# A nanobody against a fructose-specific IIB component

The target is the fructose-specific IIB component of a sugar phosphotransferase system (PTS) from the Terrabacteria group.

Target sequence: MTKKIVAVTACIAGIAHTYMAAENLKKYAKKEGYSIKVETQGAMGLENRLSQSDIDDADVVIFAVDTTVQEADRFEGKKVYKVGTSAVVKDGKAAIDNAVAQVE

Starting nanobody: QVQLQESGGGLVQAGGSLRLSCTTSGFTPNLSFDSWFRQAPGEEREFVGAIKTRGDKTDYADSVKGRFTISRDNAKNTFYLQMNSLKTEDTAVYYCAKIEVRYSSGGHSLAYYWGQGTQVTVSS

A model of the two together, with the target as the first chain:
């Protein structure tokens, strides 16, 4: 059974870390056989916005963030794994593994 | 089509300073940022910092914050990495890169356009 991951990335500057964290999460989730959708909250605002059904269906929720997540009410009731964007850029595998371990 | 060329690498003593330059050409129609990466012997290439191609927003790796500064001269199509308080651990090949955010149905991806690299050696 494939685990479904949703994630939000947001750094203070809203540029490199936001997008590189998103790329790393996608890379390592796919390597581990998980499905993933990643919303970025960066310089262009909310992009690839997660729908409520995406969030409701998710087995794992990751906030890879250095700042406040916009529209966080969508995640009410979900267990969230929270990690800084720098850590995800440095080691996306650890971010994915730790997030999955948290919900097991 | 997008081309980048580094210059300014060399040998410098610990505690010293060095400024790298990256001359760019070509057009990226989407959001992009001008960036620096480095690769030490036996290590993976690591992010150093970036500046948004339009605007002043910058982003740095934790290991270089407060010591390195990225700036841009639009008239010369050139961006810079000012490296201060250099440490032997900063020894690496430094690459400039343009990172373009490309959008498609279902999300976005990053396209990287790399320079050839310039050696920085920090001696004790």
């Amino acid at each position: 059974m494939t685990k479904k991951i949703v994630a939000v990335t947001a750094c203070i500057a809203g540029i490199a870390h936001t997008y590189m964290a998103a790329e790393n999460l996608k890379k390592y989730a796919k390597k581990e056989g998980y499905s993933i959708k990643v919303e970025t909250q960066g310089a262009m605002g909310l992009e690839n916005r997660l729908s409520q059904s995406d969030i409701d269906d998710a087995d794992v929720v990751i906030f890879a963030v250095d700042t406040t997540v916009q529209e966080a009410d969508r995640f009410e009731g979900k267990k969230v794994y929270k990690v800084g964007t720098s850590a995800v850029v440095k080691d996306g595998k650890a971010a994915i593994d730790n997030a999955v371990a948290q919900v097991e | 089509q997008v081309q980048l060329q580094e210059s300014g690498g060399g040998l410098v003593q610990a505690g010293g300073s060095l400024r790298l330059s990256c001359t760019t050409s070509g057009f990226t129609p989407n959001l992009s940022f001008d960036s620096w990466f480095r690769q030490a012997p036996g290590e993976e290439r690591e992010f150093v910092g970036a500046i948004k191609t339009r605007g002043d927003k910058t982003d740095y790796a934790d290991s270089v914050k407060g010591r390195f500064t990225i700036s841009r001269d639009n008239a010369k199509n050139t961006f810079y990495l000012q490296m201060n308080s250099l440490k032997t651990e900063d020894t690496a090949v430094y690459y400039c890169a343009k990172i373009e955010v490309r959008y498609s149905s279902g999300g976005h991806s990053l396209a990287y356009y790399w320079g050839q690299g310039t050696q920085v050696t920090v001696s004790s």

The site centers on a target helix bearing A16, H17, Y19, M20, E23 and K26, with A13 and I15 in the preceding loop. Numbering is sequential along each chain, not by antibody convention, and substitutions are always in the binder. All structures and binding effects here are computed estimates that experiments would have to confirm.

## The binder loops around target I15 and Y19

Which way does predicted binding move with K to R at position 57 and H to Y at position 108? Binder K57 rests on target I15, while H108 meets target Y19 and hydrogen-bonds through its backbone to K26.

Downward. The variant has no reliable pose, so contacts cannot explain the loss.

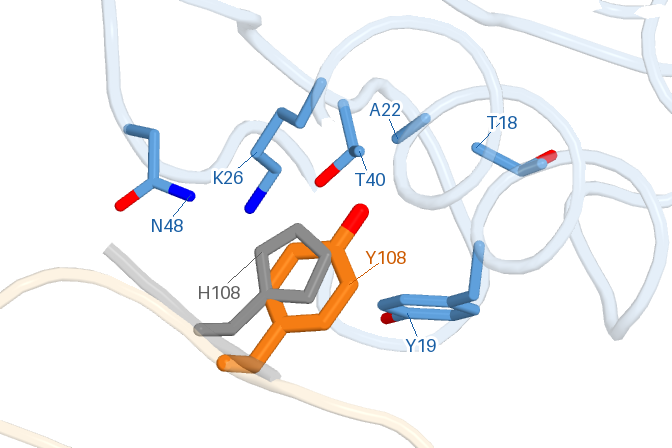
H to Y at position 108 near target Y19, A22 and K26, with the old side chain gray, the new orange and the target blue. Each close-up shows one of several predicted models, with close polar atoms joined by dashes; the discussion ignores those that don't recur across predictions.

Is predicted binding lower or higher after F to N at position 33, where the CDR1 ring lies against target I15, A16 and Y19?

Much lower. The pose is uncertain, but a small polar amide probably covers this hydrophobic patch poorly.

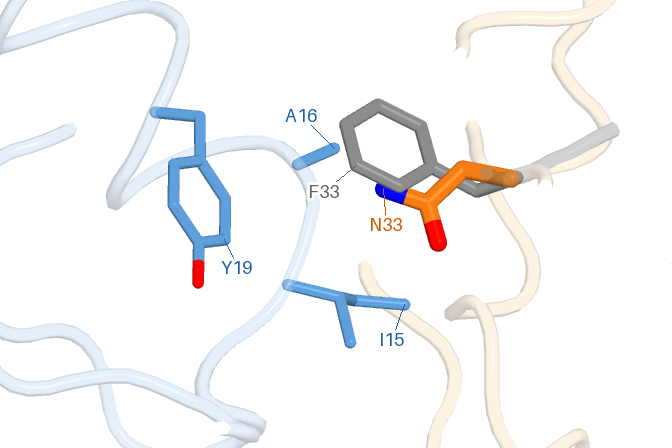
F to N at position 33, overlaid on the earlier pose, with target I15, A16 and Y19.

Is the target expected to be held more firmly with K to R at position 57 and S to E at position 109? Binder K57 touches target I15, and S109 has no steady partner.

Yes, more firmly, and both enter the baseline, the best design so far. R57 keeps the I15 contact and hydrogen-bonds to the target's A13 backbone, while E109 grazes target K26. The new bond may explain the gain, though this round cannot separate the substitutions.

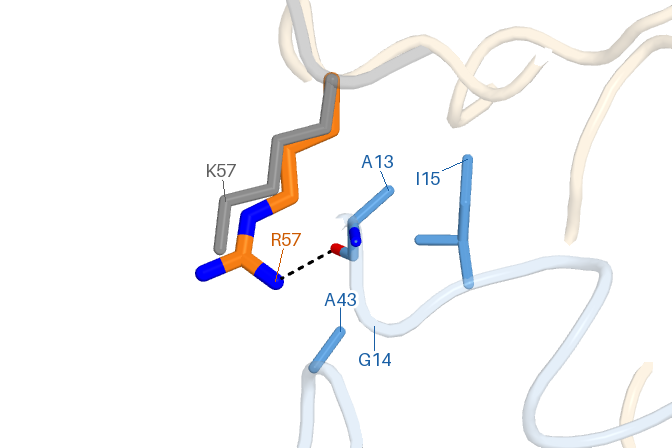
K to R at position 57 beside target A13, I15 and A43.

Where does modelled binding go with S to Y at position 104, a CDR3 site without lasting target contact?

Downward. Tyrosine finds no partner either, leaving the decline unexplained.

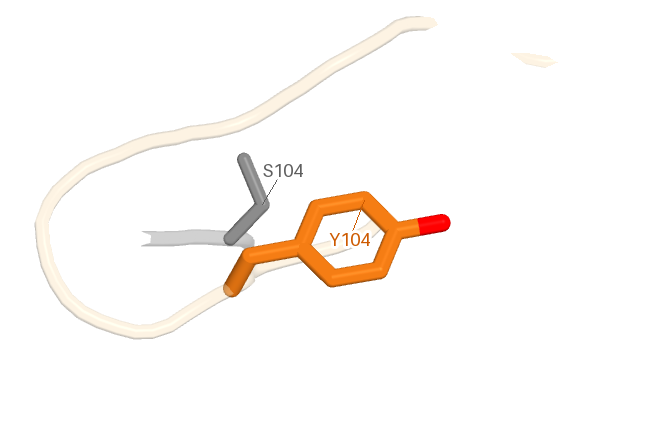
S to Y at position 104, with no target residue close enough to draw.

Is computed affinity lower or higher after K to A at position 52, where lysine leans on target I15?

Higher, and A52 joins the baseline. Alanine only brushes I15, but binder R57 now reaches target A43. Removing a long, positive neighbor may let the arginine settle.

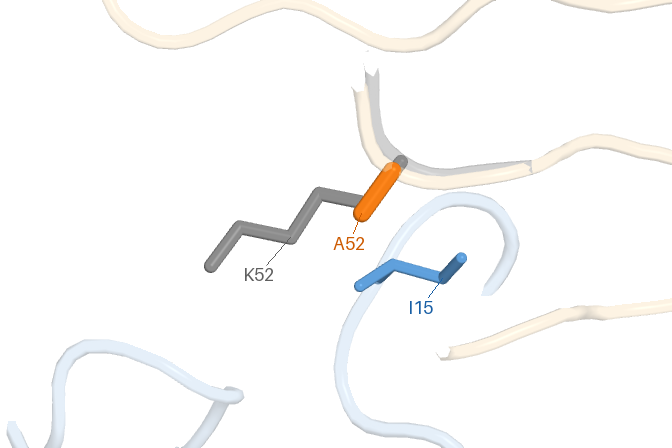
K to A at position 52 beside target I15.

Is a firmer hold predicted with F to I at position 33 and D to E at position 59? Binder F33 covers target I15, A16 and Y19, while D59 hydrogen-bonds to the target backbone at A16 and H17 and to the H17 side chain.

No, a far weaker one. E59 extends the backbone bonding to target G14 and I15, but I33 makes only glancing contact, and binder L31 moves from target Y19 to M44. Losing the ring may outweigh the added bonds.

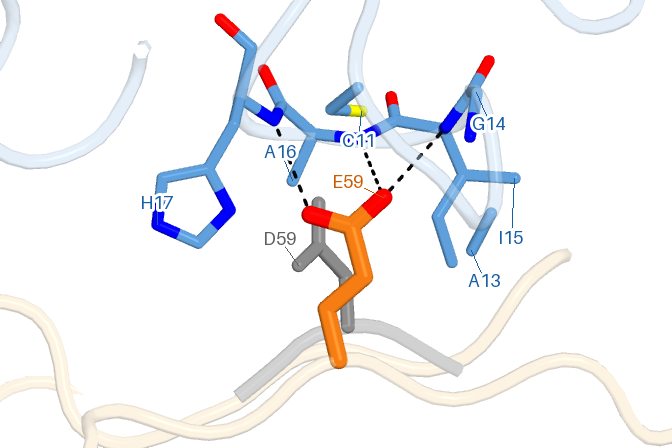
D to E at position 59 among target G14, I15, A16 and H17.

How does expected binding move with F to H at position 33 and Y to A at position 112? Binder F33 covers that same patch, and Y112 touches and hydrogen-bonds to target E23.

Sharply downward, with no dependable pose. The more polar ring, the removed tyrosine or both could be responsible.

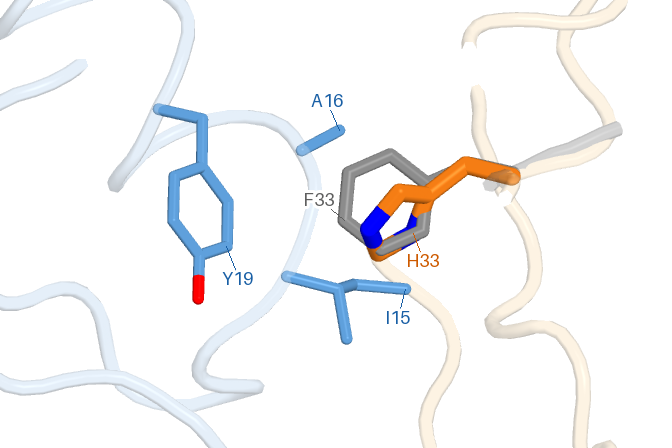
F to H at position 33, overlaid on the earlier pose, with target I15, A16 and Y19.

## CDR2 and CDR3 along the target helix

Is predicted binding lower or higher after R to K at position 57 and H to Y at position 108? Binder R57 bonds to the target's A13 backbone and touches I15 and A43. H108 now contacts target Y19 and T40 and bonds to K26 and E47.

Far lower. K57 barely reaches the target loop, and Y108 gains target A22 but loses E47. Both substitutions give up hydrogen bonding, which plausibly contributes.

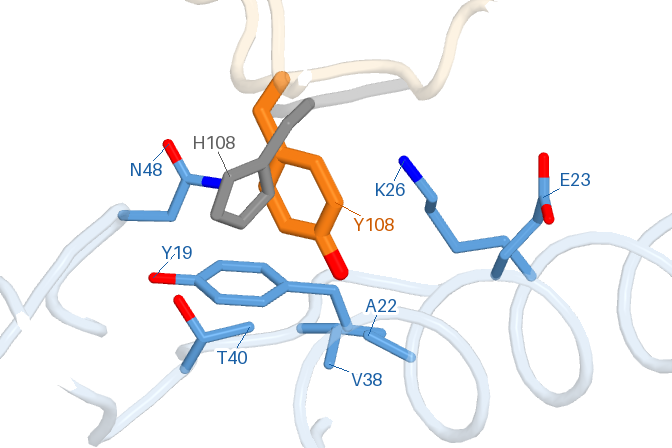
H to Y at position 108 near target Y19, A22, K26 and T40.

Does the modelled grip tighten with T to Y at position 58 and I to W at position 99? Binder T58 skims target A13 and I15, and I99 skims target M20.

No, it loosens greatly. Y58 stays peripheral and W99 reaches target A16, while binder F33 loses A16 and binder L31 loses target Y19. The added bulk may fit poorly, but the contacts do not settle the cause.

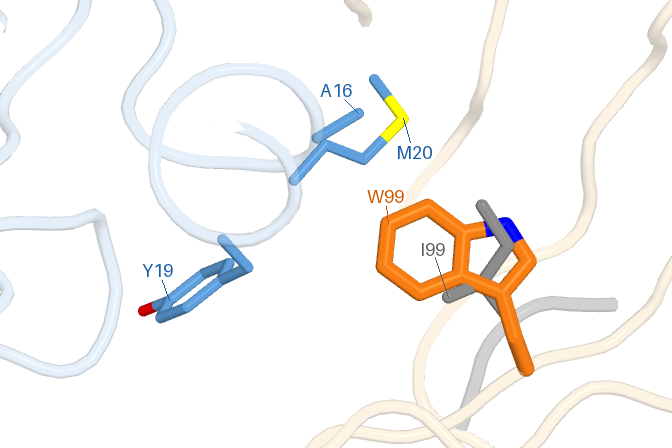
I to W at position 99 beside target A16, Y19 and M20.

Which direction does predicted binding take with I to M at position 99 and H to V at position 108? Binder I99 hardly meets target M20, while H108 engages target Y19, K26, T40 and E47.

Upward, and both are carried forward. M99 nestles against target A16 and M20, and V108 against Y19 and A22. New hydrogen bonds join binder Y103 to target T40, binder S104 to target K26, and the backbones of binder G106 and target V38. These nonpolar replacements seem to reseat CDR3, outweighing contacts lost by binder L31, F33 and R57.

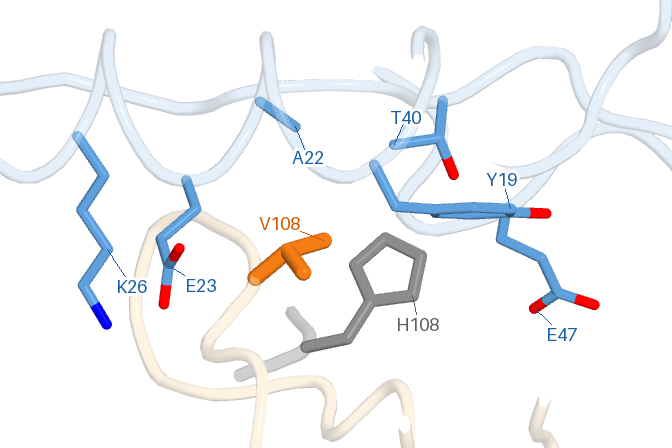
H to V at position 108 near target Y19, A22 and K26.

Is computed binding lower or higher after G to M at position 107 and L to H at position 110? Binder G107 grazes target K26, V38 and N48. L110 lies on target Y19, M20 and E23, with its backbone bonded to E23.

Much lower. The pose shifts: H110 leaves target M20 and bonds to E47, M107 only brushes N48, and binder D59 loses its bonds to the target's A16 and H17 backbone. Either new side chain could be dislodging the binder.

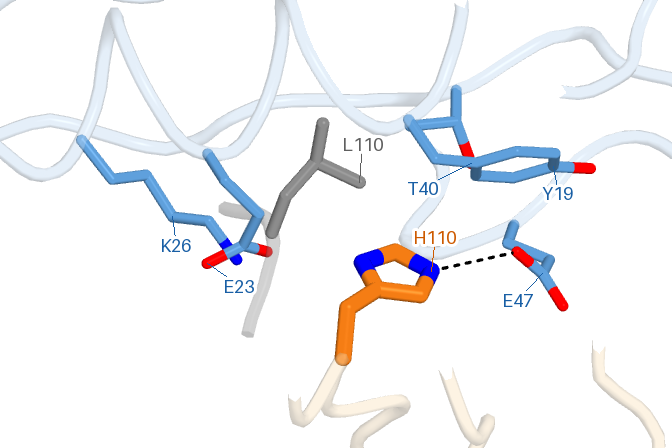
L to H at position 110, with the old binder overlaid on the new pose, near target Y19, E23 and E47.

Should we expect a firmer hold with E to S at position 109, where glutamate forms a salt bridge with target K26?

No, about as firm, so the baseline keeps E109. Serine lightly touches target E23 and K26, and binder L31 regains target Y19. The salt bridge apparently adds little net benefit.

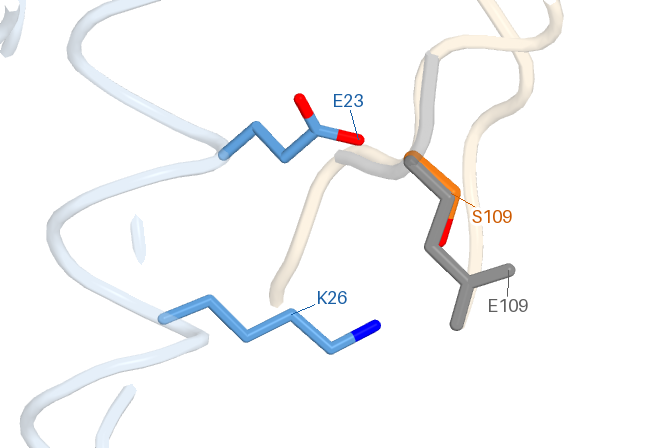
E to S at position 109 beside target E23 and K26.

Where does predicted binding go with G to F at position 106 and E to Y at position 109? Binder G106 pairs with the target's V38 backbone, and E109 with target K26.

Steeply downward. Both rings merely graze K26, and the former pairings vanish along with the hydrogen bonds from binder Y103 and S104. The loop may need glycine's small size to lie against the target strand.

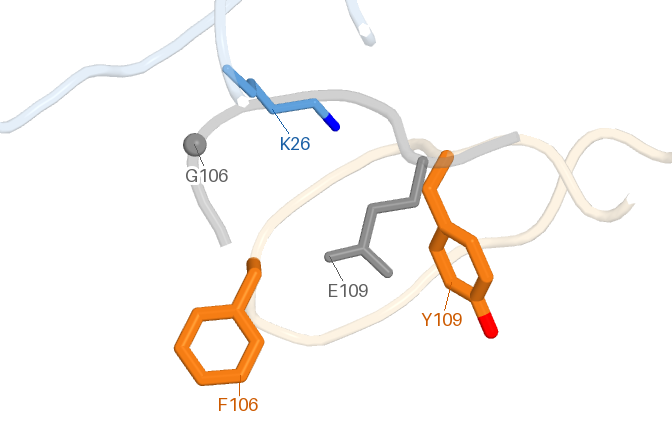
G to F at position 106 and E to Y at position 109 near target K26, with the old binder overlaid on the new pose.

## The target's A13 loop and V38 strand

Is modelled affinity lower or higher after R to K at position 57 and M to I at position 99? Binder R57 bonds to target A13 and touches A43, while M99 meets target A16 and M20.

Lower. K57 makes only faint contact, I99 has no steady partner, and binder G106 loses its bond to target V38. Methionine's reach may help position CDR3.

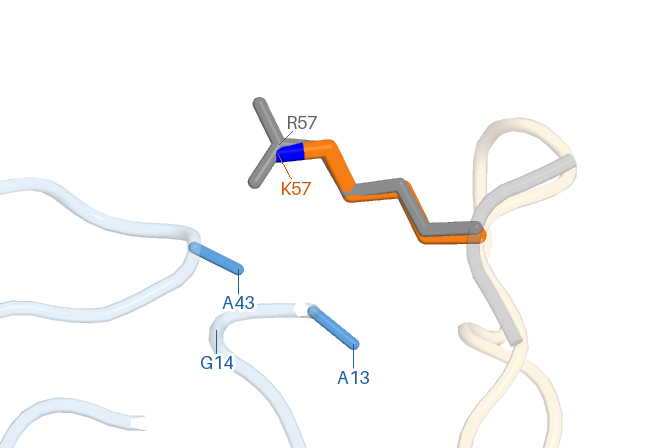
R to K at position 57 near target A13, G14 and A43.

Is the target predicted to be bound more firmly with R to K at position 57 alone, replacing the arginine that meets target A13 and A43?

No, less firmly. Lysine keeps the charge but loses the backbone bond and the A43 contact. This isolates a benefit of arginine, probably from its broad, hydrogen-donating guanidinium group.

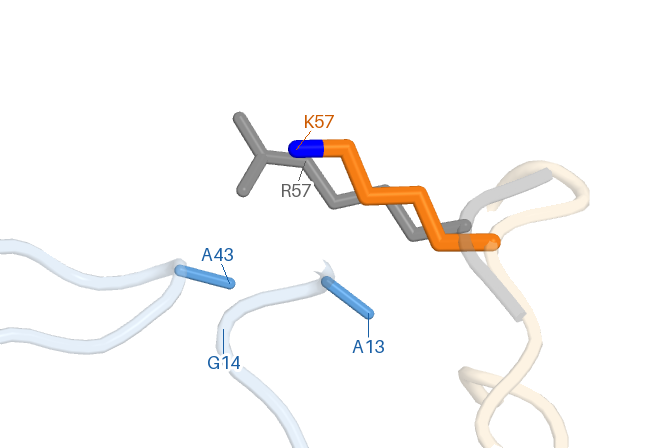
R to K at position 57 with target A13, G14 and A43.

Which way does computed binding move with R to K at position 57 and V to H at position 108? Binder R57 holds target A13 and A43, and V108 sits on target Y19 and A22.

Downward. K57 again makes little contact. H108 meets target Y19, T40 and K26, but binder Y103, G106 and E109 lose their polar links. Histidine seems to seat CDR3 differently, though lysine alone could explain the decline.

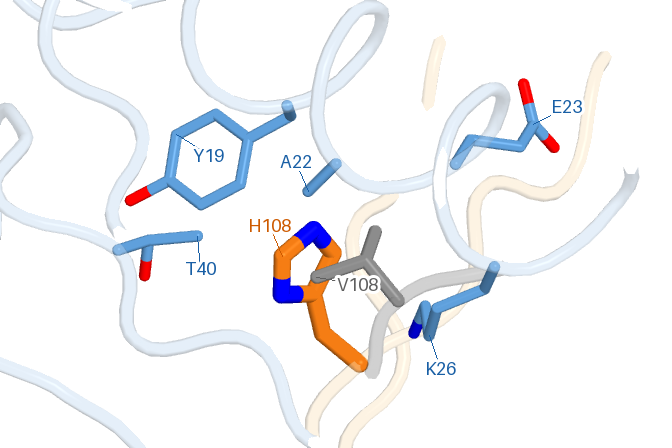
V to H at position 108 near target Y19, A22, K26 and T40.

Does the predicted hold strengthen with A to W at position 50 and R to W at position 57? Binder A50 just brushes target I15 and A16, while R57 engages target A13 and A43.

No, it weakens greatly. No trustworthy pose emerges, so crowding by the large rings and loss of arginine's bond remain conjectures.

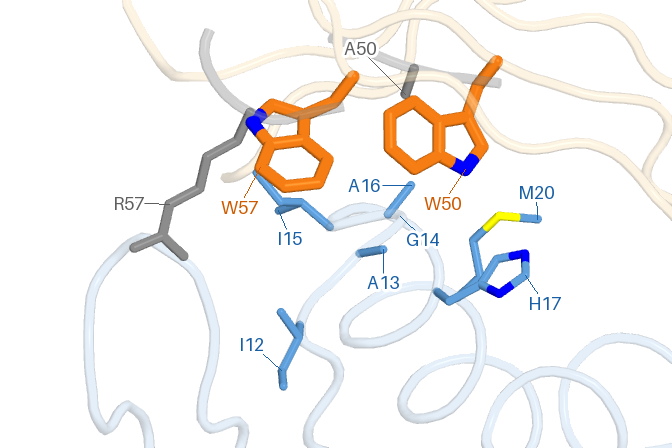
A to W at position 50 and R to W at position 57 near target A13, I15 and A16.

Is expected binding lower or higher after G to M at position 106, where the backbone bonds to that of target V38?

Lower. M106 loses that bond and only skims target K26, and binder S104 loses its bond to K26. As with phenylalanine, a large side chain probably prevents the close approach that glycine allows.

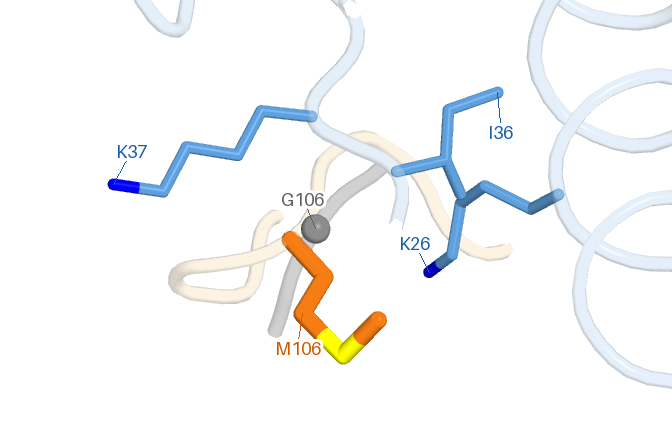
G to M at position 106 near target K26, I36 and K37.

## The whole interface

The best design comes from the tenth round and is predicted to bind far better than the start. It carries K to A at position 52, K to R at position 57, I to M at position 99, H to V at position 108 and S to E at position 109.

Final sequence: QVQLQESGGGLVQAGGSLRLSCTTSGFTPNLSFDSWFRQAPGEEREFVGAIATRGDRTDYADSVKGRFTISRDNAKNTFYLQMNSLKTEDTAVYYCAKMEVRYSSGGVELAYYWGQGTQVTVSS

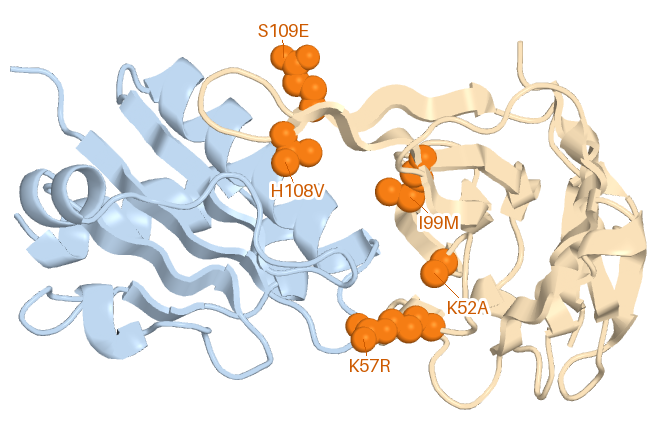
The final complex, with the target pale blue, the binder pale orange and side chains that differ from the start as orange spheres.

What does this target want from a binder? At the start of the target helix, the predictions favor hydrogen bonds to the backbone from binder R57 and D59, with a small residue at position 52. Along the helix they favor nonpolar cover for target I15, A16, Y19, M20 and A22, supplied by aromatic binder F33 and F47 and by M99, V101, V108 and L110. The gain from M99 and V108 is shown only for the pair. Beside the target strand they favor glycine at binder position 106, supported by hydrogen bonds from Y103 and S104, while the charge at position 109 appears optional.

The predictions argue against asparagine at position 33, lysine at 57, tyrosine at 104 and bulk at 106. Other replacements for F33, histidine at 110 and large aromatics at 50, 57, 58, 99 or 108 also warrant caution, although each fares poorly in rounds that include another substitution.